Scientist: The target is a DUF433 domain-containing protein from Cyanophyceae.

Target sequence: MTLQELQERVLQLPLQDRWQLVQQLLGSIQQETLEIGLPLNDEQAFPQIQYWTGTSGQANASIKGTGIRVQTIVIANTEWAWDVNKIAEEYDLSPAQVAEALRFYEAHKAEINDAISSGVALEAAAIHA

Starting nanobody, numbered sequentially like the target: QVQLVESGGGLVQAGGSLRLSCAASGLTFSRRPTGWFRQAPGKEREFVAAILGKRFTRYADSVKGRFTISRDNSKNTQYLQMNSLKPEDTAVYYCAADGVDDDVYSDEDLYWGQGTQVTVSS

A model of the two together, with the target as the first chain:
Amino acid sequence: MTLQELQERVLQLPLQDRWQLVQQLLGSIQQETLEIGLPLNDEQAFPQIQYWTGTSGQANASIKGTGIRVQTIVIANTEWAWDVNKIAEEYDLSPAQVAEALRFYEAHKAEINDAISSGVALEAAAIHA
Amino acid sequence: QVQLVESGGGLVQAGGSLRLSCAASGLTFSRRPTGWFRQAPGKEREFVAAILGKRFTRYADSVKGRFTISRDNSKNTQYLQMNSLKPEDTAVYYCAADGVDDDVYSDEDLYWGQGTQVTVSS
Repeated sequence: MTLQELQERVLQLPLQDRWQLVQQLLGSIQQETLEIGLPLNDEQAFPQIQYWTGTSGQANASIKGTGIRVQTIVIANTEWAWDVNKIAEEYDLSPAQVAEALRFYEAHKAEINDAISSGVALEAAAIHA
Repeated sequence: QVQLVESGGGLVQAGGSLRLSCAASGLTFSRRPTGWFRQAPGKEREFVAAILGKRFTRYADSVKGRFTISRDNSKNTQYLQMNSLKPEDTAVYYCAADGVDDDVYSDEDLYWGQGTQVTVSS
């Protein structure tokens, strides 16, 4: 059973049953978070990064207020071999913003690498050309 | 509402030149990754050229040295200068721009124009 199929079935439950499930899921997540020490959300760990999951389940992340994706910075750093200062100058960012995007990448490496290899962004398409 | 409108396509003989334009409304090209793709009949859409930052450009190997991408941020317009055109450059050319927004997440990875036909005759 897919996550989408499960979600559809859950939404058919009576309201009180849905509330009970939400409470149980929150408790489970809180317990696992405490046991492994994971941050409750990326906003606390990466305050300058906007992060969301797209409709196909792919990770998307950008530097707040700029529209510059984390993968743009990762491609510049890894494929073009640019250091933090060169990336910051090219995209009108601070070195601190670039460094935070690279730290975000280290914490979300598999998701960002998958987005890059799928050609989801323009710079990713430029690599594959 | 985002709109990308291409112009400048047409019929040209091999060895000739064309300049494509793409004017944007509803988004600003400045520093945003923007570029050009093309699609020949019966083929998948392929990358042609991009400006990936303020000045950083990339080209498909098949067009390097012949095509030049540029952008005029004051006119919110990007250009593709196509020189030494070959029959294999015949395609519909599409303007593209990164769809990420500061305040609202887009479901679109890229915004696309309607396309402009380029036909290179021998």

Colleague: Every structure and outcome here comes from a computed prediction, not from a measurement.

Scientist: Take G35A+D109T. The binder's G35, in CDR1, grazes target L122. Its D109, in CDR3, rests against target V120 and makes a salt bridge and a backbone hydrogen bond with R69. What happens?

Colleague: The variant is computed to be favorable and becomes the best design so far. A35 packs against L122, T109 leans on R69 without the salt bridge, and binder D107 gains hydrogen bonds to the backbone of target T55 and S56. The added methyl at 35 may fill space beside the leucine, though either substitution could be responsible.

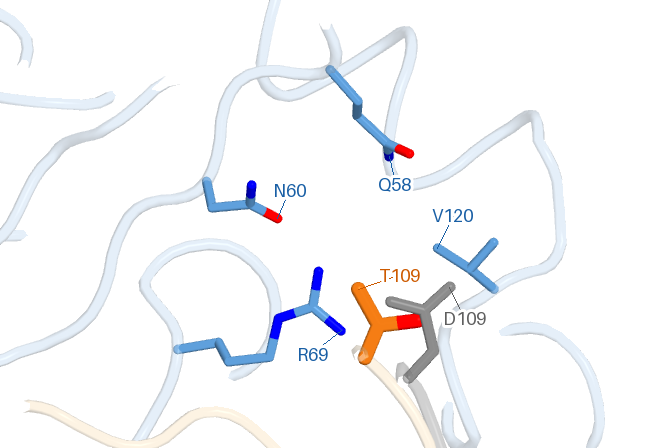
D109T near target R69 and V120, with the old side chain gray, the new one orange and target residues blue. These views use one predicted model apiece and draw its polar contacts as dashes; the discussion ignores those that don't recur across predictions.

Scientist: What about K54R+F56T in CDR2? K54 forms salt bridges with target E89 and D92 and hydrogen bonds with E89 and E90. F56 lies against target W80 and W82.

Colleague: That pair is computed to be unfavorable. R54 keeps the D92 salt bridge but loses E89. T56 hydrogen-bonds to E90 and touches W82, but no longer W80. Threonine may be too small and polar to cover both tryptophans.

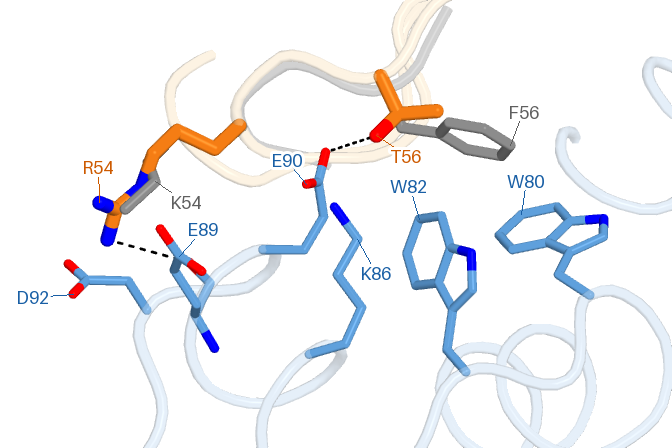
K54R+F56T with target W80, W82, E89, E90 and D92.

Scientist: And K54H+V104A? That replaces the same lysine, along with a CDR3 valine that only brushes target W52.

Colleague: Unfavorable, according to the computation. H54 keeps its backbone bonds to target E90 but loses both salt bridges, and A104 merely skims target Q50. Binder R31 also loses contacts. Histidine, shorter and mostly neutral, may substitute poorly for lysine on this acidic patch.

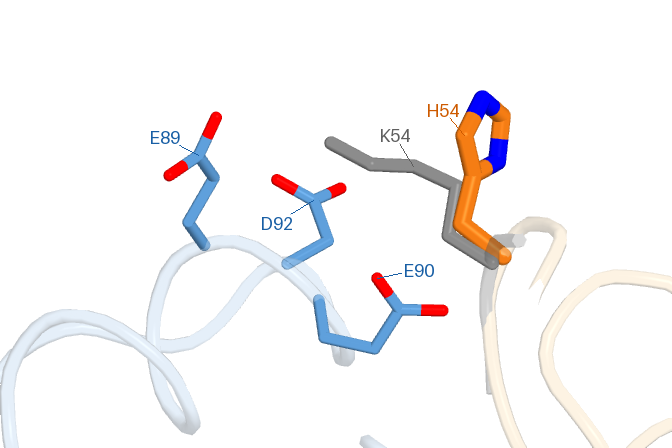
K54H beside target E89, E90 and D92.

Scientist: How does G53D+Y105F fare? G53, in CDR2, lightly touches target E90 and Y91, while Y105, in CDR3, sits against target Q50 and W52.

Colleague: It is computed to be strongly unfavorable, with no reliable binding arrangement predicted. An aspartate next to E90 could be repelled, but the loss of the tyrosine hydroxyl cannot be ruled out.

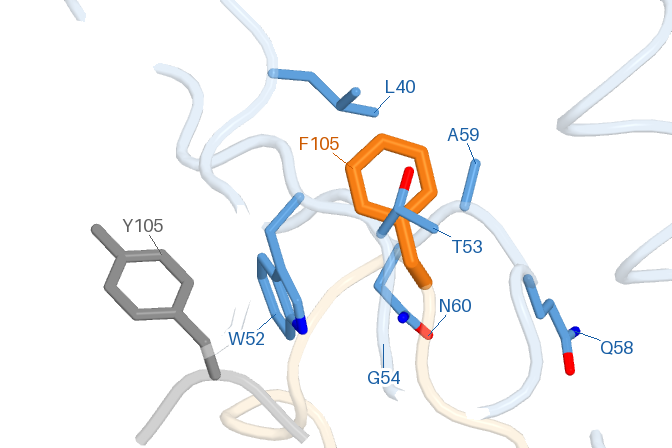
Y105F overlaid on the earlier design's pose, near target W52 and N60.

Scientist: Consider R31F+G53S, which changes that glycine again. R31, in CDR1, contacts target T66, I68 and Y91 and hydrogen-bonds to the backbone of Y91 and D92.

Colleague: This computes as favorable, making it the best design so far. F31 rests on Y91 and D92. S53 nestles against target W82, E90 and Y91 and hydrogen-bonds to E90. An aromatic neighbor for Y91 and a small hydroxyl for E90 both plausibly help. Binder K54 loses its salt bridges here, so those appear dispensable.

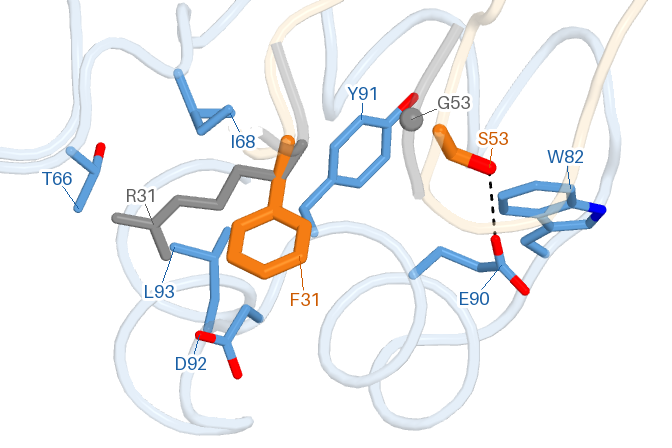
R31F+G53S with target W82, E90, Y91 and D92.

Scientist: What of D101K+L110A in CDR3? D101 hardly reaches target Q50, and L110 packs against target V120 and L122.

Colleague: The computed effect is unfavorable. Neither new residue holds a consistent contact, and binder V100 slips off target S62 and R69. Shortening the leucine probably uncovers hydrophobic surface, although the charge reversal may also contribute.

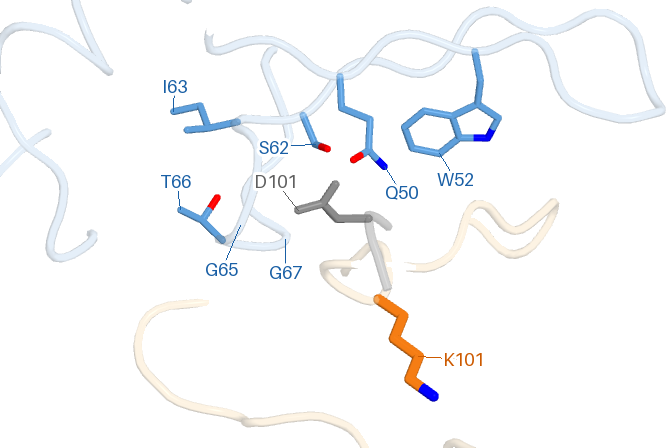
D101K near target Q50, W52 and S62.

Scientist: Suppose we take K54Y+D107Q. K54 now hydrogen-bonds to target E89 and E90. D107, in CDR3, lies against target G54 and T55, with hydrogen bonds to T55 and S56.

Colleague: That is computed to be highly unfavorable, and the complex cannot be modelled with confidence. Glutamine may miss the bonds that aspartate makes with that target loop, or tyrosine may fit poorly beside the glutamates.

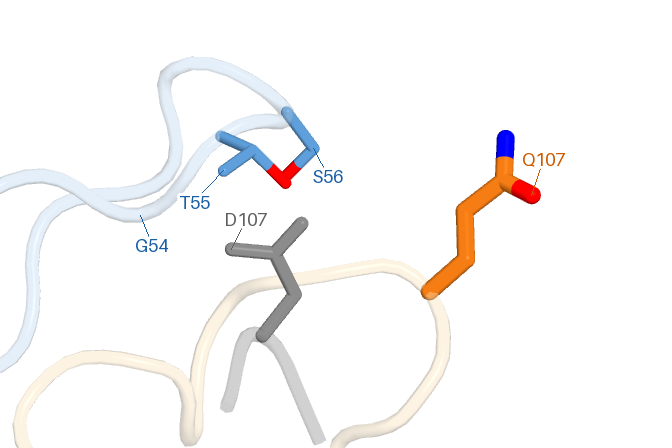
D107Q superposed on the earlier design's pose, with target G54, T55 and S56.

Scientist: And K54N+R58Y? Besides that lysine, it replaces a CDR2 arginine resting on target A126.

Colleague: Here the computation is strongly unfavorable, leaving no dependable pose to inspect. Every replacement of K54 so far accompanies a setback, which suggests lysine suits the site, but each comes with a second substitution.

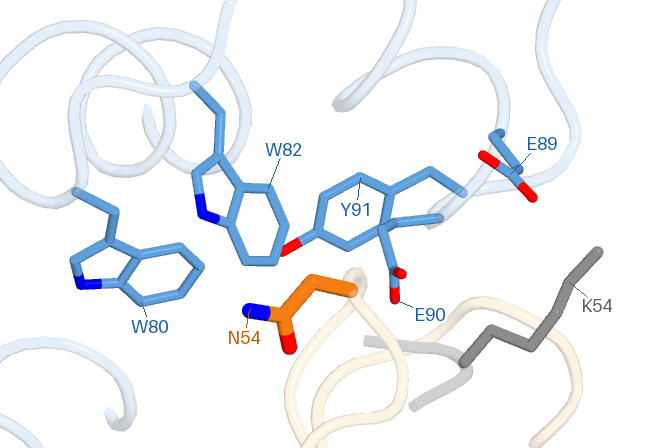
K54N placed on the earlier design's pose, near target E89, E90 and Y91.

Scientist: What does R55S+F56L do in CDR2? R55 forms salt bridges with target E89 and E90, and F56 covers target W80 and W82.

Colleague: It is computed to be favorable, and this is now the best design so far. S55 gives up the salt bridges but hydrogen-bonds to E90 through both side chain and backbone. L56 still contacts both tryptophans, and binder V100 gains a backbone bond to target S62. A compact hydrogen-bonding residue seems sufficient at E90, and leucine keeps the hydrophobic coverage that threonine lacks.

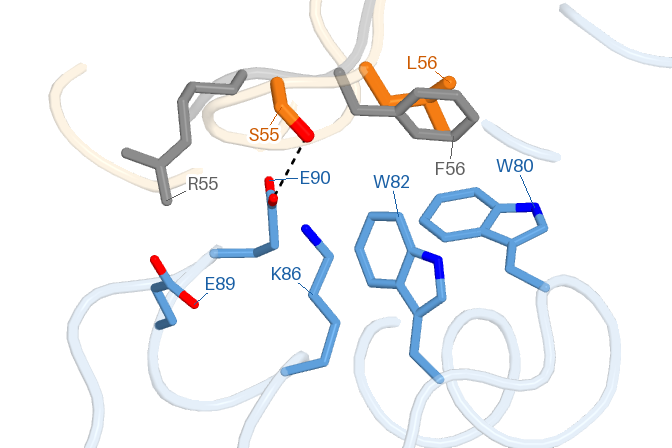
R55S+F56L with target W80, W82, E89 and E90.

Scientist: Then how about L56F+R58V? L56 touches those tryptophans, and R58 touches target A126.

Colleague: The computed result is essentially neutral, so neither substitution is kept. F56 and V58 contact the same partners, while binder F47 loses target A125. Position 56 appears to accept either hydrophobic residue, and 58 may not need a charge.

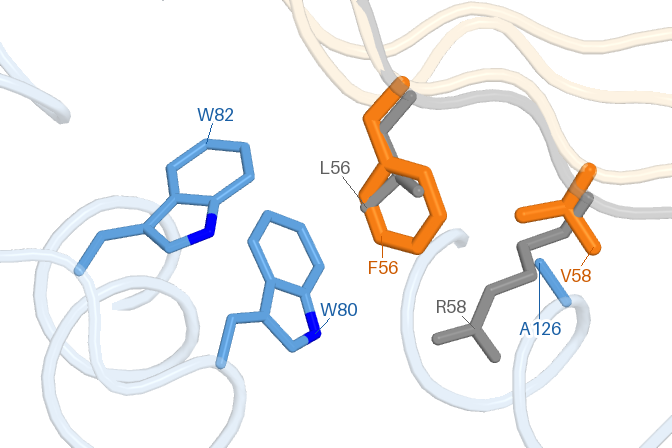
L56F+R58V beside target W80, W82 and A126.

Scientist: Take R32N+G99N. R32, in CDR1, skims target T66, G67 and I68. G99, in CDR3, just reaches target G67 and R69.

Colleague: The pair is computed to be unfavorable. N32 remains peripheral and N99 has no stable partner. Nearby, binder V100 loses its bond to target S62, and D102 loses target K64 and G65. Glycine may permit a CDR3 shape that asparagine disturbs.

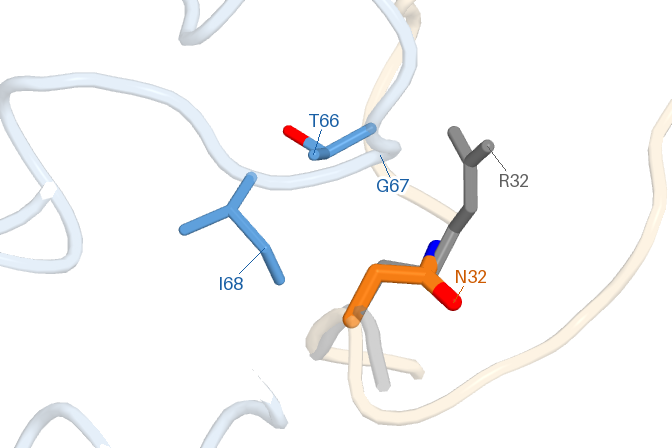
R32N near target T66, G67 and I68.

Scientist: What about R32Q+R58V, replacing the arginine that skims those loop residues and the one on target A126?

Colleague: The computation shows little change, and the best design so far stays. Q32 grazes target G67 and I68, V58 rests on A126, and a few contacts elsewhere lapse. This tolerance at 32 hints that G99N causes the previous setback, though glutamine and asparagine need not behave alike.

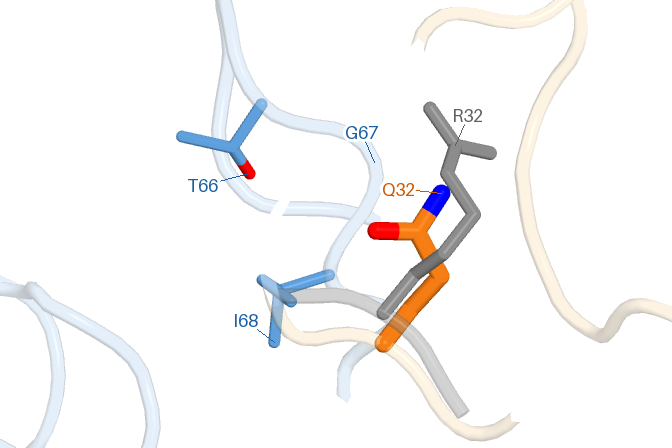
R32Q alongside target T66, G67 and I68.

Scientist: How about S53F+D98H? S53 sits against target W82, E90 and Y91. D98, in CDR3, forms a salt bridge with target R69 and touches L122, but lies near the like-charged E123.

Colleague: This is computed to be very unfavorable, with no credible complex predicted. Phenylalanine may be too bulky for the serine's niche, and histidine cannot supply a negative charge for R69. Either could explain it.

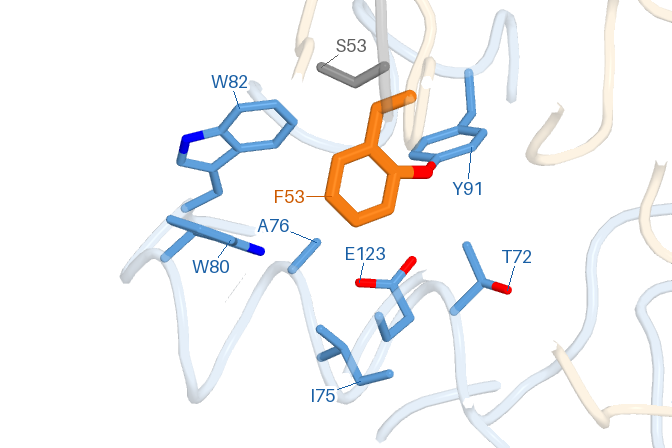
S53F overlaid near target W80, W82 and Y91.

Scientist: And R58L+D107F? R58 contacts target A126, while D107 rests on target G54 and T55 and hydrogen-bonds to T55.

Colleague: It comes out as computationally unfavorable. L58 has no lasting contact. F107 shifts onto target W52, giving up the T55 bonds, and binder V100 loses W52. The ring may be displacing an existing contact while sacrificing a polar anchor.

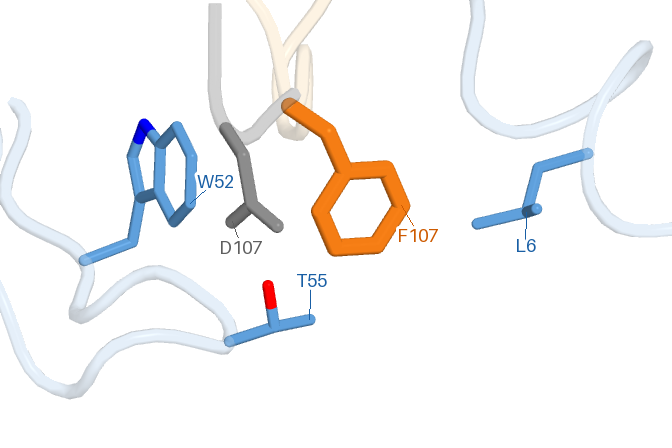
D107F with target W52 and T55, the old binder laid onto the new pose.

Scientist: What happens with D98K+D107G, replacing the aspartate paired with target R69 and the one bonded to target T55?

Colleague: The computed outcome is sharply unfavorable, and no trustworthy pose emerges. Lysine could complement target E123, but it would face the positive R69, and glycine removes the side chain at T55. Both changes plausibly hurt.

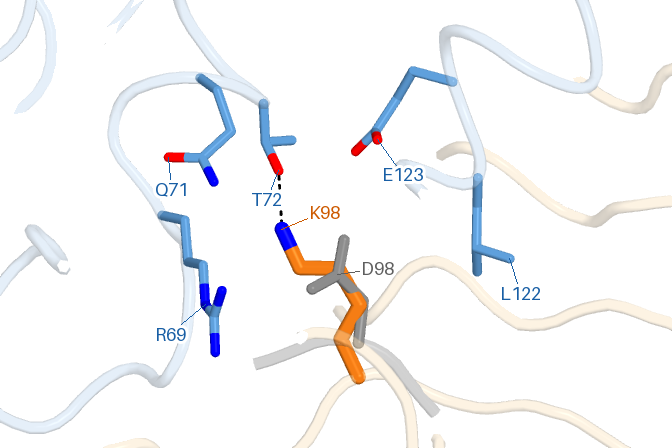
D98K near target R69, L122 and E123.

Scientist: Which design is best overall?

Colleague: The one carrying R31F+G35A+G53S+R55S+F56L+D109T. It is computed to be far more favorable than the start, with a confidently predicted interface.

Its sequence is: QVQLVESGGGLVQAGGSLRLSCAASGLTFSFRPTAWFRQAPGKEREFVAAILSKSLTRYADSVKGRFTISRDNSKNTQYLQMNSLKPEDTAVYYCAADGVDDDVYSDETLYWGQGTQVTVSS

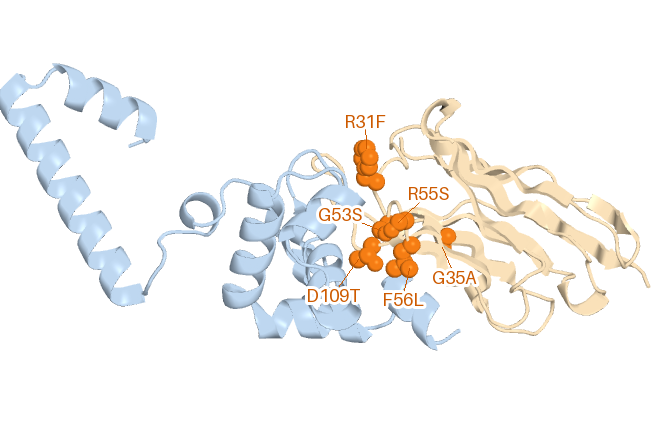
The final complex, with the target pale blue, the binder pale orange and side chains that differ from the start as orange spheres.

Scientist: So what does this target want from a binder?

Colleague: The predictions favor hydrophobic coverage of the target's helical stretch around L122, A125 and A126, supplied by binder P33, A35, F37, F47, L52 and L110. They also favor phenylalanine at 31 against target Y91, and leucine or phenylalanine at 56 across target W80 and W82.

Around target E90, they favor small hydrogen-bonding serines at 53 and 55, with K54 retained. In CDR3, they favor D98 paired with target R69, D107 bonded to target T55, glycine at 99, and V100 and Y105 against target W52. Salt bridges from 55 and 109 appear unnecessary, while 32 and 58 tolerate glutamine and valine, respectively.

The predictions argue against acidic or bulky residues at 53, a small polar residue at 56, shortening L110, and replacing K54, D98 or D107. Because all substitutions come in pairs, each of these individual preferences remains an inference.